# Minibinder mutants against a Microbulbifer YecA family protein

The target was a YecA family protein from Microbulbifer.

Target sequence: MSAKKMSFDDLANQIVAAGGKVGPSELHGFICGLLAAGSRPDAGRWQKEAGEFLGLEAVPAELNNDVQALAKKSLDDFSEKDFSFEPLLSDSDELAERGQTLCLWCEGFLHGFGIGKYTGELLPTSSEALKDMAEIAQLDAEGMENDSEQERQLFEVQEYVRMGALNIFVECNDAAQGDSAAASQKPAGPTLH

Starting binder sequence: MRKLSEKELERMKKLVEIALENSEELAELKDEILELVKEETLEGYFKIMRIISRVFFKFLIKK

This is the structural model for those sequences.
């Protein structure tokens, strides 16, 4: 089966069957936020963090495997030259559902980034992206209607969230420490563009 | 700054084209947006999407 929905739907079903309290988009955001902050959990740490995030005392082995596979895929996608990273969102025909999963993804991302314990100081662009994700996480997407203008607008906000996550990942995980040493040659410290 | 691949640059330019064609408010920001497109960088792309999102964001935050 090559359906892009299989990973979303299969993960959703596994979470529900296990009694988990959050959906696939929020879980994926959590994983991505942790990775973006520079954290690289081992398998045991993923099991612990995912269990606590999902509200589960024991994470079934199959769900553990899926979490780790999703984390590996997300890290690979963040690292690729073509920026193949995509948030795991619903592709429902209902625009409100798609919008809600974007809001939930942002909520998870912020949670994971906080737990990831990034110790550096963020550039204004990454700080602004986190603040904007917090505002997006608070939106009530249930009022969205299935029309082409709202669908275009949602897609543009999705792209912003994707680019924000990539920007944060690159800043926090880049060889920017080497670039920061080279950046000692620039006339001033970090500046807004 | 990280340069965009040709694939990502094409994706960005298409999004910009659509956004400028469908919003008078964004069309008024065309010069700023096109300067960012010329950078061909991840940071430029992010900033473009922030501008576009902020125009549409006000529709999403209303109850």
């Amino acid at each position: 089966m090559s359906a892009k929905k299989m990973s979303f739907d299969d993960l959703a079903n596994q979470i529900v069957a296990a009694g988990g309290k959050v959906g696939p988009s929020e879980l994926h955001g959590f994983i991505c936020g942790l990775l973006a902050a520079g954290s690289r959990p081992d398998a045991g740490r993923w099991q612990k963090e995912a269990g606590e995030f999902l509200g589960l005392e024991a994470v079934p082995a199959e769900l553990n495997n899926d979490v780790q596979a999703l984390a590996k895929k997300s890290l690979d996608d963040f690292s690729e030259k073509d920026f193949s990273f995509e948030p795991l969102l619903s592709d429902s025909d209902e625009l409100a559902e798609r919008g809600q999963t974007l809001c939930l993804w942002c909520e998870g991302f912020l949670h994971g980034f906080g737990i990831g314990k990034y110790t550096g100081e963020l550039l204004p662009t990454s700080s602004e992206a986190l603040k904007d994700m917090a505002e997006i996480a608070q939106l009530d997407a249930e009022g969205m209607e299935n029309d082409s203008e709202q669908e275009r607008q949602l897609f543009e906000v999705q792209e912003y969230v994707r680019m924000g996550a990539l920007n944060i990942f690159v800043e926090c995980n880049d060889a920017a420490q080497g670039d920061s040493a080279a950046a000692s040659q620039k006339p001033a410290g970090p500046t807004l563009h | 700054m990280r340069k965009l691949s040709e694939k990502e640059l094409e994706r960005m330019k298409k999004l910009v084209e659509i956004a400028l064609e469908n919003s008078e408010e964004l069309a008024e920001l065309k010069d700023e947006i096109l300067e960012l497109v010329k950078e061909e960088t991840l940071e430029g792309y992010f900033k473009i999407m922030r501008i576009i999102s902020r125009v549409f964001f006000k529709f999403l935050i209303k109850k």

All structures and binding effects described here were predicted by computation, and none was measured.

## 1. F56Y/K63R

In the starting binder, F56 on helix 3 lay against target Q153 and E156, while the terminal K63 had no lasting contact. According to the structural model, F56Y/K63R increased binding, and this mutant became the best design so far.

Y56 kept both neighbours, R63 stayed free, and binder Y45 gained a hydrogen bond to target R162. Tyrosine may suit this polar patch by adding a hydroxyl while keeping the ring, although neither mutation was tested alone.

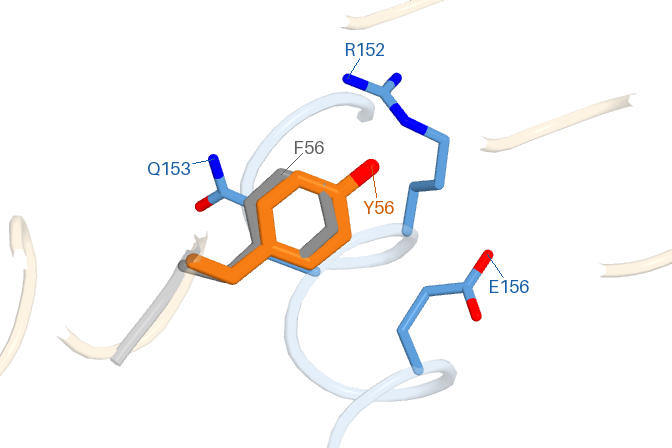
Binder F56Y, with the old side chain in gray, the new one in orange, and target R152, Q153 and E156 in blue. Each close-up shows one of several predicted models, with close polar atoms joined by dashes; the discussion ignores those that don't recur across predictions.

## 2. S5K/N22E/K47N

Binder S5, in the opening loop, touched target D82, N22 on helix 1 met target R152, and K47 on helix 3 grazed target T125. With S5K/N22E/K47N, binding dropped, per the model, and the mutant was set aside.

K5 moved to target K81, E22 formed a salt bridge with R152, and N47 stayed marginal. Elsewhere, binder E8 lost target D82 and binder Y45 lost its bond to target R162. Such losses may have outweighed the new charge pairing.

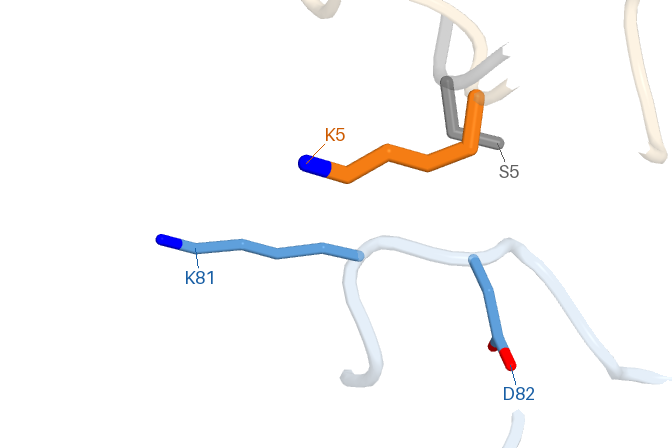
Binder S5K beside target K81 and D82.

## 3. R50K/I61V

On helix 3, binder R50 formed salt bridges with target E128 and D132 and a hydrogen bond with target Y160, while I61 rested on target L139. Following R50K/I61V, the binder was expected to bind less tightly, so neither mutation was kept.

K50 retained the E128 bridge but lost the D132 bridge and the hydrogen bond, and V61 hardly reached L139. Lysine's single amine probably cannot serve as many partners as arginine's broad guanidinium group, though the shorter valine may also have cost something.

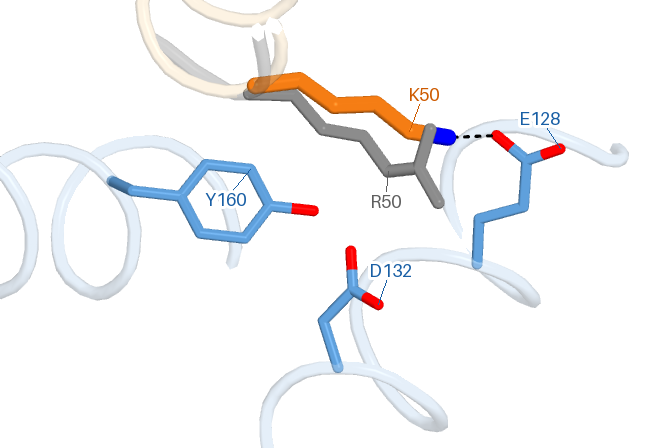
Binder R50K with target E128, D132 and Y160.

## 4. R11A/M49L/Y56K

Binder R11 on helix 1 paired with target E86 and E159. On helix 3, M49 lay across target E156, E159 and Y160, and Y56 met target Q153 and E156. From what the model said, R11A/M49L/Y56K likely diminished binding greatly, and it was dropped.

A11 had no stable contact, and L49 traded E156 for target M163. K56 bridged to E156 but sat near the positive target R152. The lost R11 bridges and this repulsion were plausible causes that could not be separated.

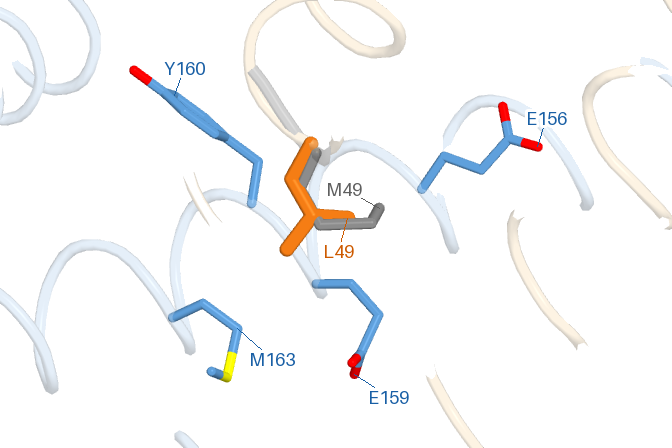
Binder M49L among target E156, E159, Y160 and M163.

## 5. E8D/R11K/I52Y

Binder E8 on helix 1 touched target D82 and F83 and paired with target R162. R11 bridged target E86 and E159, and I52 on helix 3 met target E156. According to the structural model, E8D/R11K/I52Y decreased binding sharply and was not retained.

The mutant could not be placed reliably on the target, leaving no contacts to interpret. Both charges were conserved, so shorter reach at 8 and 11 or extra bulk at 52 may have been responsible.

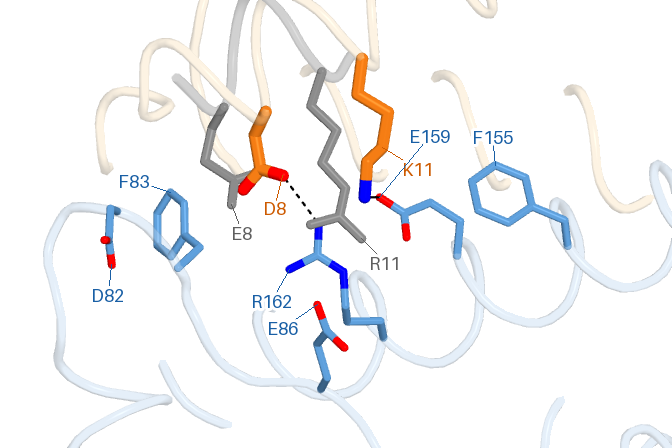
Binder R11K and E8D with target D82, F83, E86, F155, E159 and R162.

## 6. M49H

Binder M49 sat in the middle of helix 3 against target E156, E159 and Y160. When M49H was tried, binding held about steady, per the model, and methionine stayed.

H49 hydrogen-bonded to E156 and touched target M163. The binder shifted, bringing its L60 against target Q150 and L154 but breaking the bridge between its E8 and target R162. Gains and losses may have cancelled.

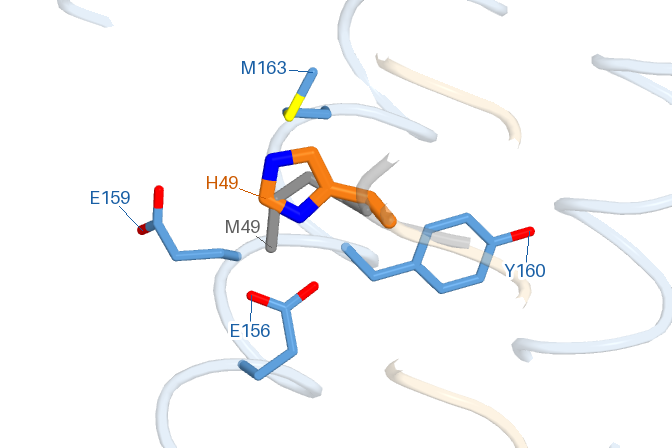
Binder M49H among target E156, E159, Y160 and M163.

## 7. A19M

Binder A19 on helix 1 only brushed target E156. Following A19M, the binder was predicted to hold the target less tightly, so alanine was kept.

M19 reached target R152 and E156, and helix 3 gained contacts too, although binder Y45 lost its hydrogen bond to target R162. These contacts did not clearly explain the decline, and touching more of the target brought no predicted benefit here.

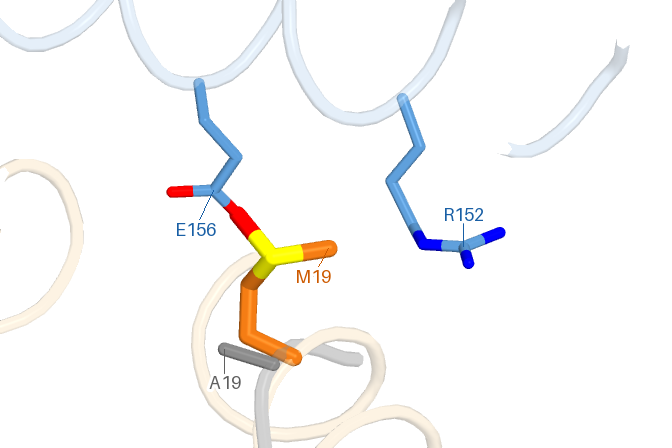
Binder A19M beside target R152 and E156.

## 8. R50E/F57V

Binder R50 bridged target E128 and D132, while F57, further along helix 3, lay on target I136 and V157. The model indicated that R50E/F57V likely diminished binding by a large margin, and the mutant was discarded.

E50 still touched target Y160 but placed a negative charge beside both former acidic partners. V57 kept V157 and lost I136. Turning attraction into repulsion was the likeliest cause, with the smaller valine possibly adding to it.

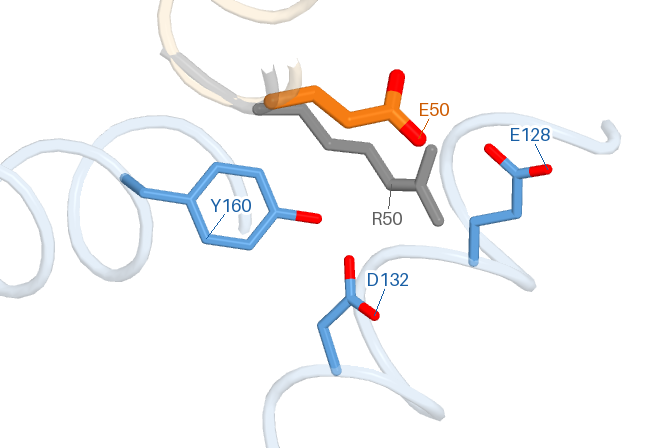
Binder R50E with target E128, D132 and Y160.

## 9. E8I/L42A/R50T

Binder E8 paired with target R162, and R50 with target E128 and D132. L42, early in helix 3, covered target F83, M163, L166 and V170. According to the structural model, E8I/L42A/R50T greatly decreased binding, leaving the best design so far unchanged.

No dependable bound arrangement emerged. Removing two charged anchors and most of a hydrophobic side chain presumably weakened several parts of the interface at once.

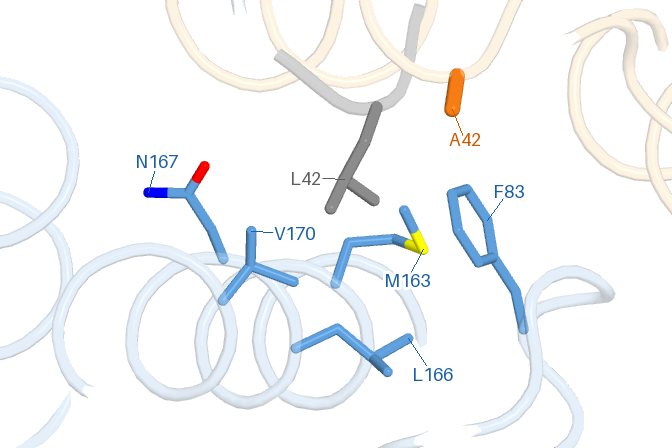
Binder L42A with target F83, M163, L166, N167 and V170.

## 10. F57Y

The ring of binder F57 rested against target I136 and V157. With F57Y, binding stayed roughly level, per the model, and the mutation was not adopted.

Y57 kept I136 and hydrogen-bonded to target E135, but no longer met V157. The polar gain may have just offset the hydrophobic loss.

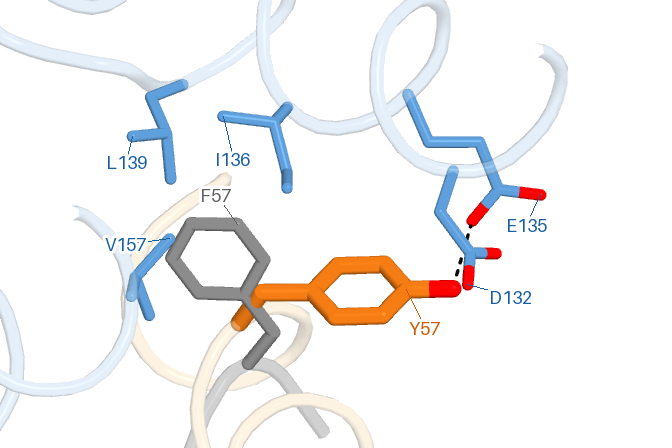
Binder F57Y with target D132, E135, I136, L139 and V157.

## 11. F57R

Binder F57, still against target I136 and V157, was next replaced by arginine. Following F57R, the binder was predicted to bind much more tightly, and this became the best design so far.

R57 stayed on I136 and formed salt bridges with target D132 and E135. Elsewhere, binder N22 gained a hydrogen bond to target R152, and binder L42 lost target L166. Arginine probably suited this site because its hydrocarbon stem could cover I136 while its charged tip paired with both acids, which neutral tyrosine could not do.

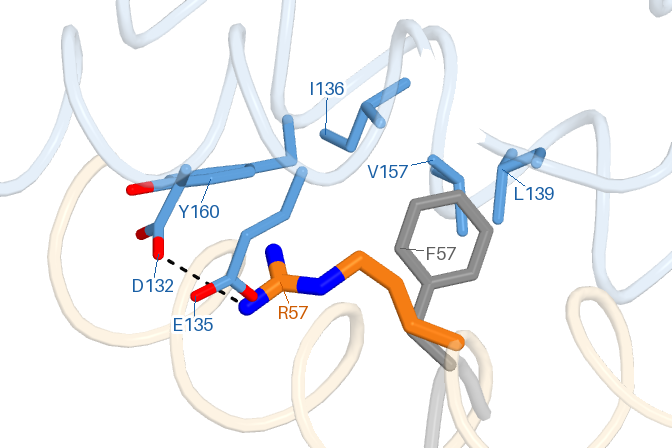
Binder F57R with target D132, E135, I136, L139, V157 and Y160.

## 12. E8I/A19H/I52N

Binder E8 contacted target D82, F83 and R162, while I52 and, faintly, A19 touched target E156. From what the model said, E8I/A19H/I52N likely diminished binding severely, and it was set aside.

The binder's placement was too uncertain to yield contacts. This had happened with every mutant altering E8, suggesting a role in positioning helix 1, but each had carried other mutations too.

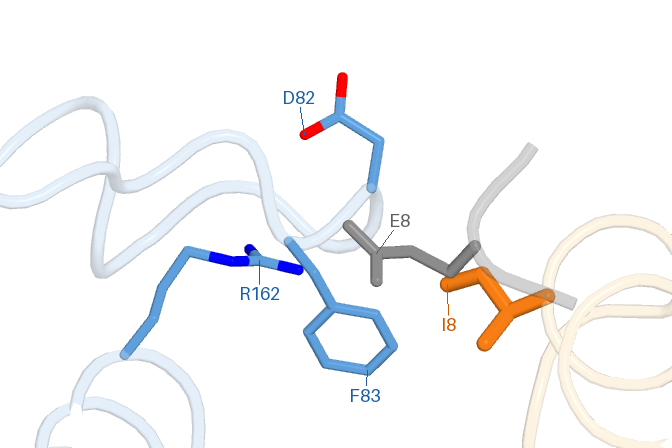
Binder E8I beside target D82, F83 and R162.

## 13. R2V/N22A/L60N

Binder R2 in the opening loop touched target V170, and N22 hydrogen-bonded to target R152. L60, late in helix 3, nestled among target M144, Q150, Q153 and L154. According to the structural model, R2V/N22A/L60N strongly decreased binding and was not carried forward.

V2 met target F83, A22 scarcely reached R152, and N60 only skimmed target L139. Putting a polar amide in leucine's partly hydrophobic niche probably hurt, as may the loss of the N22 hydrogen bond.

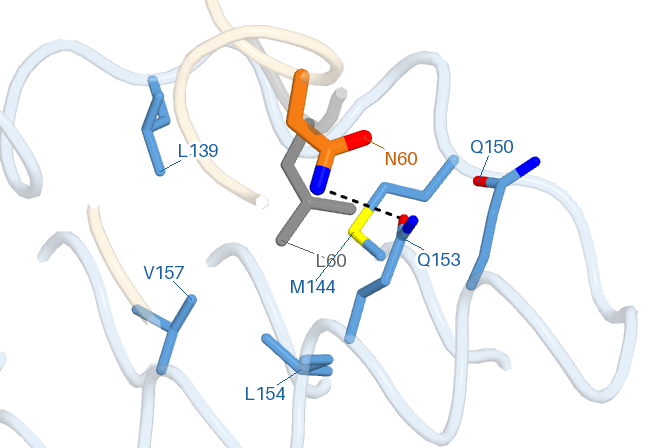
Binder L60N with target L139, M144, Q150, Q153, L154 and V157.

## 14. Y45R

Binder Y45 on helix 3 lay against target M163 and hydrogen-bonded to target R162. When Y45R was tried, binding fell steeply, per the model, so tyrosine stayed.

R45 gained a salt bridge with target E159 but left M163 and brought its charge close to R162. Binder R11 and L15 also lost packing against target R162 and F155, respectively. The new bridge apparently could not repay the repulsion and looser fit.

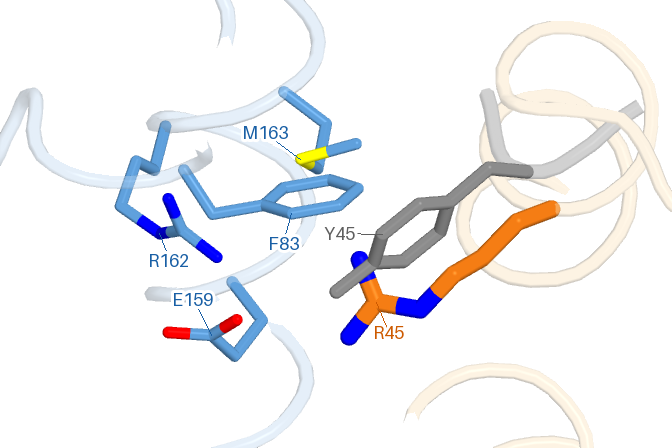
Binder Y45R with target F83, E159, R162 and M163.

## 15. L42F/F46Y/F59I

Along helix 3, binder L42 touched target F83, M163 and V170, and F59 met target Q153. F46 sat among target T125, A129, Y160, M163, G164 and N167. Following L42F/F46Y/F59I, the binder was expected to bind more tightly, making it the best design so far.

Y46 kept all those neighbours and added hydrogen bonds to Y160 and the T125 backbone. F42 covered target M163, L166 and N167, while I59 only grazed Q153. A hydroxyl finding partners without disturbing the ring's fit was a plausible explanation, but F46Y was never tested alone.

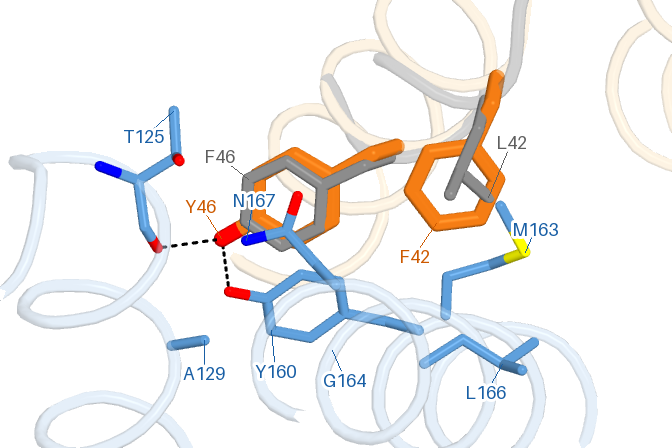
Binder F46Y and L42F with target T125, A129, Y160, M163, G164, L166 and N167.

## 16. I18E/I52F

Binder I18 on helix 1 leaned on target R152, and I52 on target E156. The model suggested that I18E/I52F likely diminished binding greatly, and the mutant was dropped.

E18 made no lasting contact, despite carrying the charge opposite to R152. F52 still touched E156, but binder M49 lost that contact and binder R11 lost its packing against target R162. The larger ring may have displaced its neighbours, compounding the loss at 18.

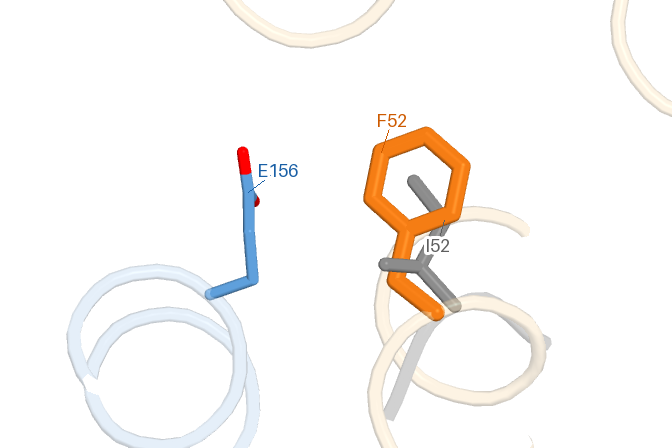
Binder I52F beside target E156.

## The best design and what the predictions favor

Mutant 15 was the best overall. It carried L42F/F46Y/F56Y/F57R/F59I/K63R relative to the start and was predicted to bind far better, with a confidently modelled interface.

Final binder sequence: MRKLSEKELERMKKLVEIALENSEELAELKDEILELVKEETFEGYYKIMRIISRVYRKILIKR

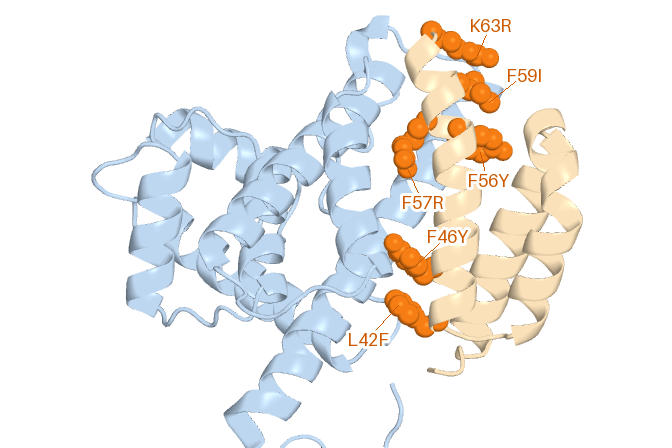
The final complex, with the target in pale blue, the binder in pale orange and side chains that differ from the start as orange spheres.

The predictions favor an interface carried by binder helix 3, with arginines at 50 and 57 facing the target's acidic E128, D132 and E135. R57 has the clearest support, since it was introduced alone. They also favor tyrosine over arginine at 45, beside target R162 and M163. On evidence from combined mutations, they favor tyrosines at 46 and 56, a large hydrophobic residue at 42 and leucine at 60. Position 49 accepts methionine or histidine.

Also from combined mutations, the predictions favor keeping binder E8 near target F83, R11 paired with target E86 and E159, and isoleucines at 18 and 52. They disfavor negative charge at 50, positive charge at 45, methionine in place of the small A19, and shortening the side chains that reach the target's acids or hydrophobic patches. A new salt bridge appears most useful where it preserves packing and brings no like charges together.